# Side-chain swaps in an antibody against a bacterial dehydratase

Target, a putative bacterial pterin-4-alpha-carbinolamine dehydratase: MSDELQSRTCTPCRGDVPPMTKAEAKRQLAQTPAWTLSDDGRCIERSFTFDDFKDAMSFVAKLGELAETEGHHPDICFGWGWARVTWQTKKINGLHDNDFIMAAKTDGLAPT

Starting antibody Fv: VH: QITLKESGPTLVKPTQTLTLTCTFSGFSLSTIDMAFSWIRQPPGKALEWLASIDSRDYKDYNPSLKSRLTVTKDTSKNQVVLTMTNMDPVDTATYYCARTKELVFAYWGQGTLVTVSS VL: DIQMTQSPSSLSTSVGDRVTITCRASQDIVGEVAWYQQKPGKAPKLLIYGATTLESGVASRFSGSGSGTDFTFTISSLQPEDVATYFCQQDNSRDYTFGQGTKLEIK

Backbone model:
């Protein structure tokens, strides 16, 4: 379902591009169904669970390397046995195709 | 159970600044994204959205009123505060605060009527 | 911004009748419409979102349909407690525009 998004590469976002509408975001969320839209529609978020802190930290490190490679970066909170990842395009105060590309790639890093 | 309650003056004079406070409670401790909005309704007229603020302090304003509006949040008091400058009799309305959830207003306060007259 | 035009502005009908209210968006909003009920002196209550989805605890006699620019709100069998004003709202973008309302009364 997210294979097409995972194969895509992030592109630079122009600052004058309008953020996605709710309908546009919901279409993309169908490809990343584990992610949820924020209350104000500005971002998407997913929580992950792990056996311990080391596994959570390893996931975050892999996500950090991916973000550096793609030039698009998430907000991350994590602790013992959990991580919470938020994607947003801050330049436009909202959602862009890149956020869903990265959400799909993030899913590919999680243990099954 | 989410509860919201508006408080502030019920009568202001033209040109004065209105400050309204929304006090909220009943949220899950696991919820990190909470957005709140101010909506007003002149007597007998349609609802009009004014401003919104979220847990990350991002703000949106109705473009036609943006120069007059400021929304802030005080998480230590569980409050969202609206300030509206240069009040006019046409601003007489019931002012509501609401929890915005995925751009829908699922939870509303009871509202407070603000009358603008000399 | 997206303008929402509601019709009729008022409606008077009998208990048990089918009630239909329409809302037209000034541009395609796909299915991002919410419907609210507002009783005199009370805050609005969310009934329907996403054009068709009932909010939890809302009676099954309420329904919504439509997509694109034309949306319909229906009460299948009007009850006395349904006397209220009904509003649509586009929830597709963060400018949150509302219809002007439909006042529903019982004959």

The site includes a target helix bearing K22, A23 and K26, a loop bearing D39, D40 and R42, and nearby strand residues such as E45. Antibody residues are marked heavy-chain or light-chain, and all others belong to the target. Numbering is sequential along each chain, not by an antibody scheme.

All structures and binding outcomes here are computed predictions, and none has been measured. Each trial is compared with the parent, the best design so far.

## The heavy-chain CDR-H1 and CDR-H2 loops

Heavy-chain D54 lies against the similarly charged D40. What does D54->S do?

Computed binding goes up, and this variant becomes the parent. Serine stays against D40 and hydrogen-bonds to it. The likely benefit is relief of repulsion between neighboring carboxylates.

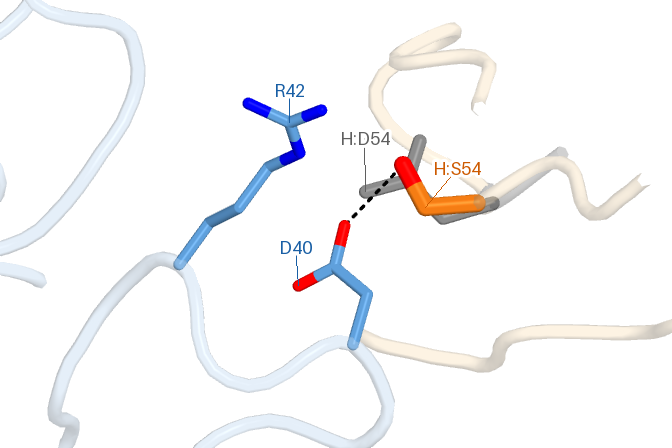
Heavy-chain D54->S beside D40 and R42, with the old side chain gray, the new one orange and target residues blue. The close-ups each come from a single predicted structure, whose polar contacts are dashed; only those that persist from model to model count as bonds in the text.

Heavy-chain I32 rests on R84. Does I32->S matter?

The variant scores level with the parent, which stays. Serine makes no lasting target contact, so the packing against R84 probably contributes little.

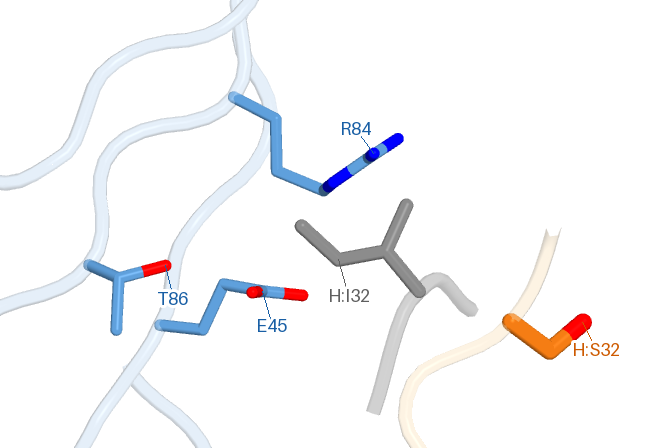
Heavy-chain I32->S with target E45, R84 and T86.

## The light chain at the target helix

Light-chain E32 touches K22, A23 and K26 and forms salt bridges with the lysines. How does E32->V fare?

It underperforms in silico. Valine still meets K22 and A23 but no longer reaches K26, which pairs with heavy-chain E102 instead. Lost charge or shorter reach could be responsible.

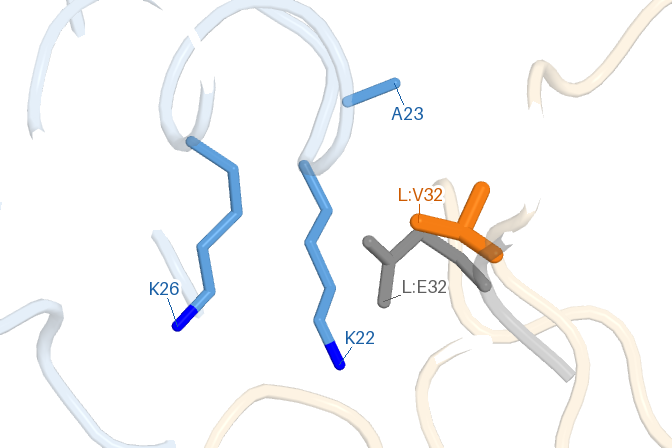
Light-chain E32->V with target K22, A23 and K26.

Light-chain N92 sits against T21, bonds backbone to backbone with K22 and hydrogen-bonds to the A23 backbone. What follows from N92->Q?

Computed binding goes down sharply. Glutamine keeps the T21 contact but loses the hydrogen bonds, suggesting that an extra methylene spoils a close fit at the start of the helix.

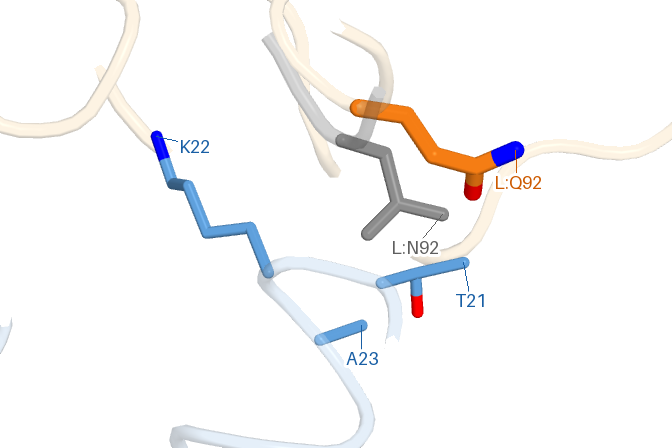
Light-chain N92->Q with target T21, K22 and A23.

What about an aromatic ring at the same spot beside T21, through light-chain N92->F?

This scores below the parent. Phenylalanine also lies against T21 without the bonds to K22 and A23, and nonpolar contact apparently cannot replace them.

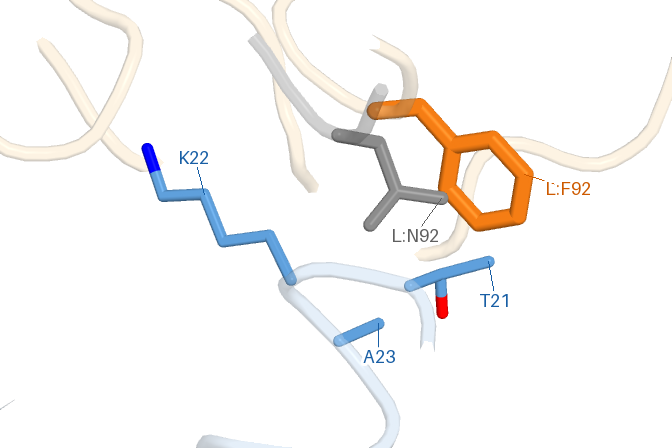
Light-chain N92->F with target T21, K22 and A23.

## The heavy chain at the strands and acidic loop

Heavy-chain R56 touches C43, forms a salt bridge with E45 and hydrogen-bonds to T86. What happens with R56->G?

The variant scores far below the parent, and its complex cannot be modelled reliably. Losing arginine's contacts is a plausible cause, though glycine may also loosen the loop.

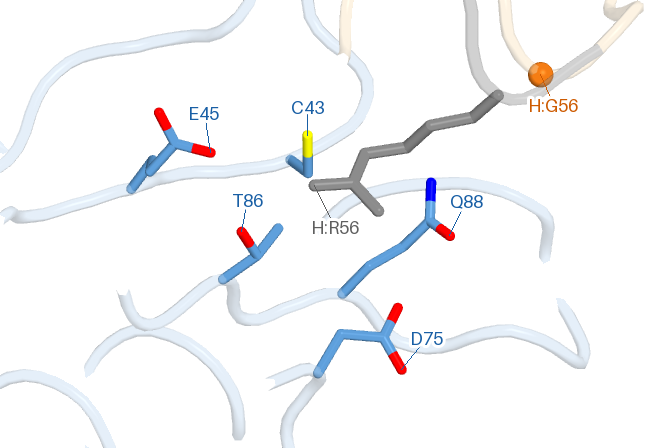
Heavy-chain R56->G with target residues including C43, E45 and T86.

Heavy-chain S30 has no stable target contact, while heavy-chain L103 touches K22 and D40 and bonds backbone to backbone with D39. How do S30->F and L103->E fare together?

They are expected to hurt greatly, and no trustworthy binding arrangement emerges. A new carboxylate near D39 and D40 could be repelled, but this trial cannot separate the swaps.

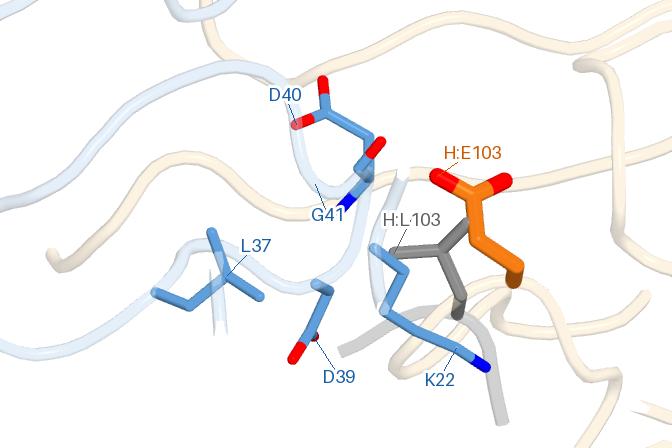
Heavy-chain L103->E with target residues including K22, D39 and D40.

Heavy-chain E102 rests on L37 and bonds through its backbone to K22 and D39. What does E102->N change?

Computed binding holds about steady, and the parent stays. Asparagine keeps the backbone bonds and hydrogen-bonds to the L37 backbone. This position seems to work mainly through its main chain.

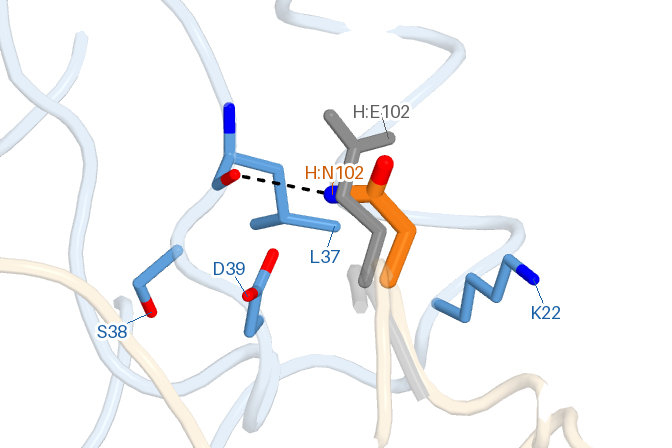
Heavy-chain E102->N with target K22, L37, S38 and D39.

## Back at the helix

Light-chain E32 spans K22, A23 and K26, pairing with the lysines. What is the effect of E32->W?

It performs much like the parent in silico and is not kept. Tryptophan covers the same residues without salt bridges, while heavy-chain E102 pairs with K26. Set beside valine, this suggests that broad contact across the helix can substitute for charge.

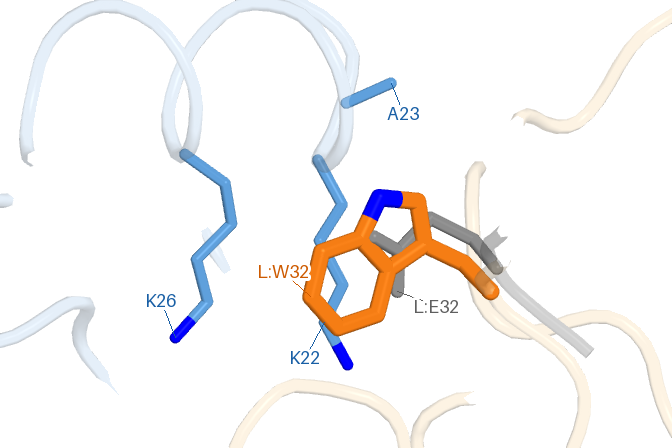
Light-chain E32->W with target K22, A23 and K26.

How does light-chain N92->Y fare, putting a ring with a hydroxyl where asparagine meets T21, K22 and A23?

Computed binding goes down. Tyrosine touches T21 but, like glutamine and phenylalanine, loses the bonds to the helix backbone. Asparagine's geometry probably matters, although this shared loss does not explain why glutamine fares worst.

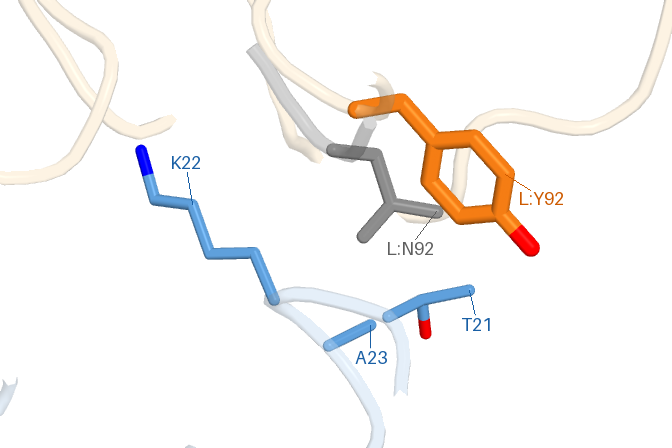
Light-chain N92->Y with target T21, K22 and A23.

## In and around the acidic loop

Heavy-chain S54 touches D40 and hydrogen-bonds to it. What does S54->G do?

The two designs score about alike, and serine stays. Glycine only grazes D40, so the earlier gain at this position likely comes from removing the negative charge more than from adding a hydrogen bond.

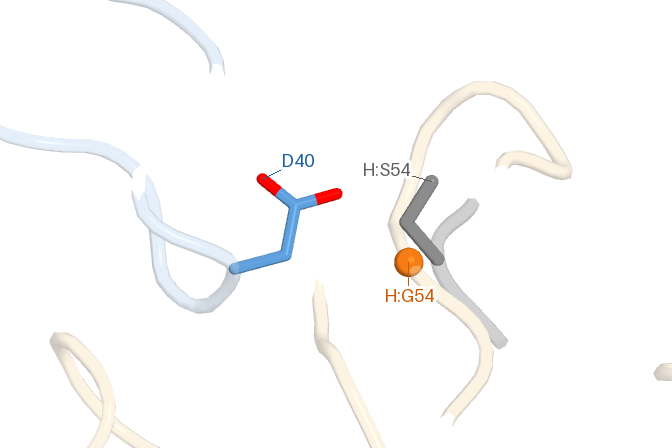
Heavy-chain S54->G with target D40.

Heavy-chain R56 engages C43, E45 and T86. Light-chain R94 bonds to the D40 backbone and lies against D40 and the similarly charged R42. What comes of combining heavy-chain R56->N with light-chain R94->Y?

The pair underperforms severely in silico, leaving no dependable model of the complex. That agrees with the earlier removal of heavy-chain R56, but either swap could contribute.

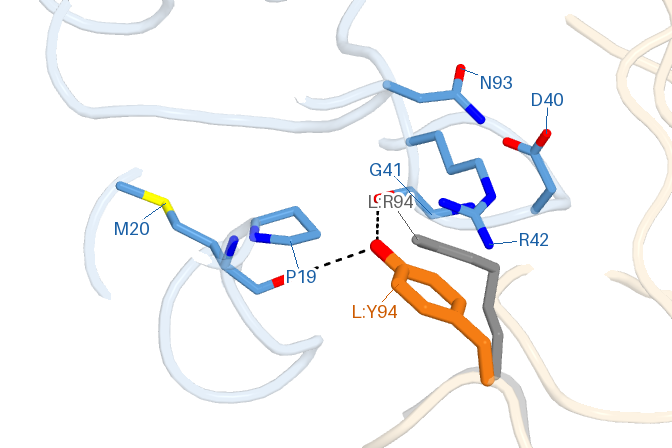
Light-chain R94->Y with target residues including D40, R42 and N93.

Heavy-chain L103 sits against K22 and D40, with its backbone bonded to that of D39. How does L103->M compare?

It outperforms the parent in silico and takes its place. Methionine keeps those contacts and also reaches G41. Its flexible, unbranched side chain probably follows the loop's surface more closely without adding charge.

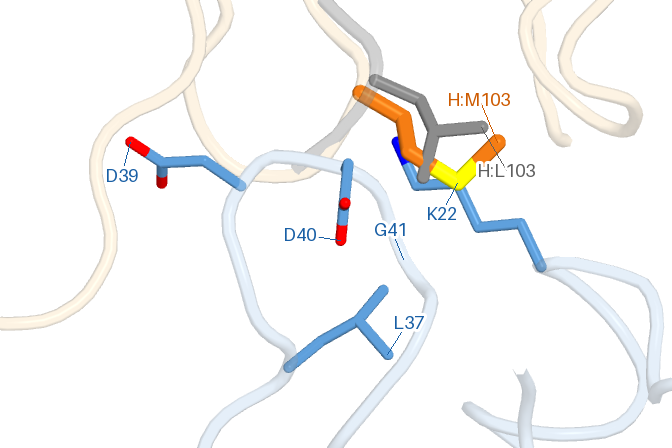
Heavy-chain L103->M with target residues including K22, D40 and G41.

Heavy-chain Y58 touches R42, Q88 and N93 and hydrogen-bonds to Q88, while the heavy-chain E102 backbone bonds to K22 and D39. What do Y58->N and E102->Q do together?

Computed binding goes up, and both swaps enter the parent. Asparagine keeps the R42 contact, gives up Q88 and hydrogen-bonds to N93. Glutamine retains the backbone bonds and adds one to the D39 backbone. The new bonds or less negative charge near D39 may help, but neither swap can be credited alone.

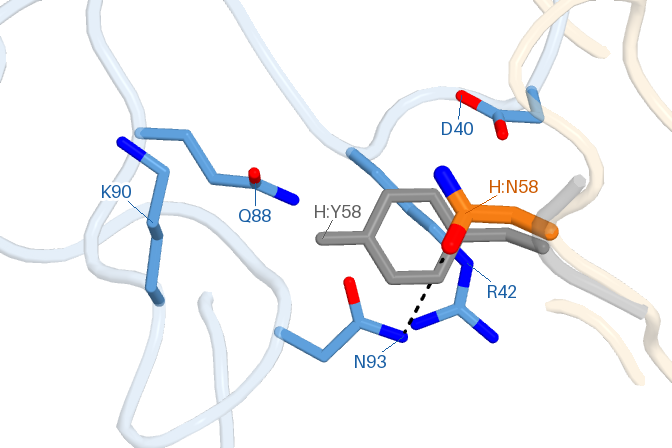
Heavy-chain Y58->N with target residues including R42, Q88 and N93.

Heavy-chain Q102 bonds through its backbone to K22 and D39, and heavy-chain M103 covers K22, D40 and G41. What follows from Q102->L with M103->K?

The combination is expected to hurt. Both positions keep their contacts and leucine adds L37, yet heavy-chain N58 loses R42 and N93, and heavy-chain S54 no longer rests on D40. The pair may shift the neighboring CDR-H2 loop, with each swap's share unknown.

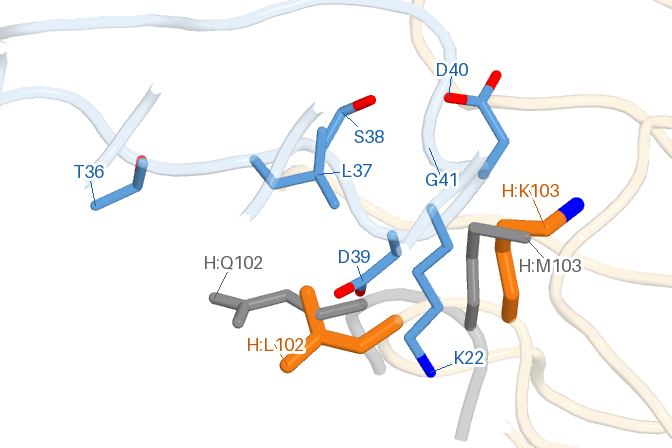
Heavy-chain Q102->L and M103->K with target residues including K22, L37, D39 and D40.

Heavy-chain V104 only brushes K22. What does the larger side chain of V104->W bring?

It scores below the parent. Tryptophan does settle against K22, but heavy-chain S54 loses its packing with D40 and heavy-chain N58 its bond to N93. The added bulk may gain local contact at the expense of fit elsewhere.

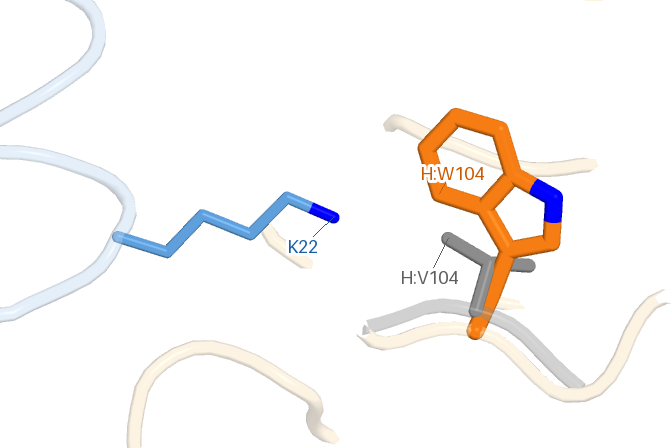
Heavy-chain V104->W with target K22.

Heavy-chain A35 lies against D39 and D40. What happens when A35->K puts a positive charge there?

Computed binding goes down steeply. Lysine touches the same aspartates without forming a salt bridge, and heavy-chain Q102 loses its bond to the D39 backbone. Crowding is plausible, though the contacts do not explain so large a drop.

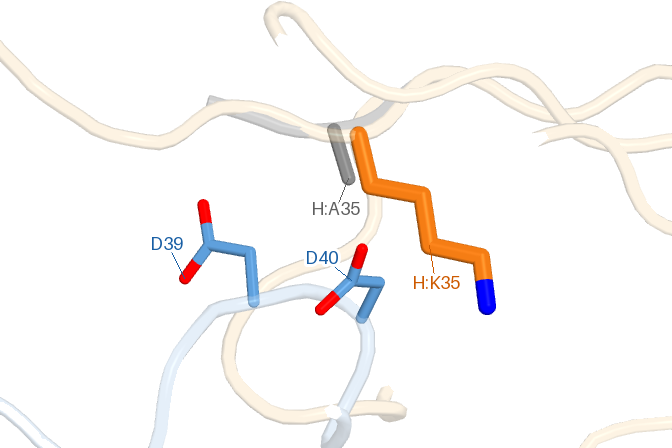
Heavy-chain A35->K with target D39 and D40.

Light-chain R94 bonds to the D40 backbone while lying against the positive R42. How does R94->T fare?

It underperforms in silico. Threonine scarcely reaches D40 and loses the hydrogen bond and the R42 contact. Those interactions apparently outweigh any repulsion between the arginines.

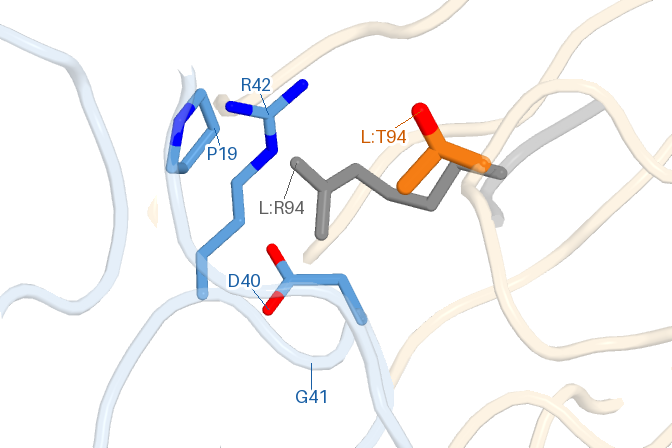
Light-chain R94->T with target P19, D40, G41 and R42.

## The whole interface

The best design carries heavy-chain D54->S, Y58->N, E102->Q and L103->M, with the light chain unchanged. Its computed binding is far above that of the start, and its interface is predicted with confidence.

Final sequence: VH: QITLKESGPTLVKPTQTLTLTCTFSGFSLSTIDMAFSWIRQPPGKALEWLASISSRDNKDYNPSLKSRLTVTKDTSKNQVVLTMTNMDPVDTATYYCARTKQMVFAYWGQGTLVTVSS VL: DIQMTQSPSSLSTSVGDRVTITCRASQDIVGEVAWYQQKPGKAPKLLIYGATTLESGVASRFSGSGSGTDFTFTISSLQPEDVATYFCQQDNSRDYTFGQGTKLEIK

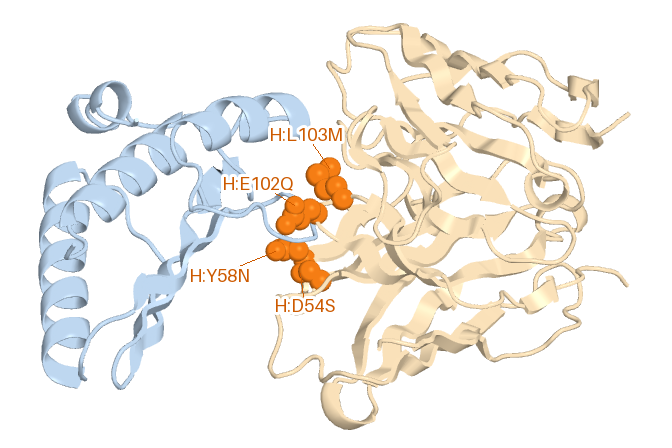
The final complex, with the target pale blue, the antibody pale orange and side chains that differ from the start as orange spheres.

At the acidic loop, the predictions favor small, uncharged residues at heavy-chain positions 35 and 54 and a flexible, nonpolar methionine at heavy-chain 103. The backbones of heavy-chain 102 and 103 hold D39, alongside a salt bridge from heavy-chain R99. Nearby, they favor long arginines at heavy-chain 56, facing E45, and light-chain 94, reaching the D40 backbone. Heavy-chain N58 and Q102 are favored as a pair.

At the helix, they favor asparagine at light-chain 92 and a side chain at light-chain 32 that reaches K26, whether glutamate or tryptophan. Light-chain D91 pairs with K22 and heavy-chain D60 with R42, though these, like heavy-chain R99, are untested.

The predictions argue against a carboxylate at heavy-chain 54, lysine at heavy-chain 35, tryptophan at heavy-chain 104, larger side chains at light-chain 92, and short replacements for heavy-chain R56 or light-chain R94.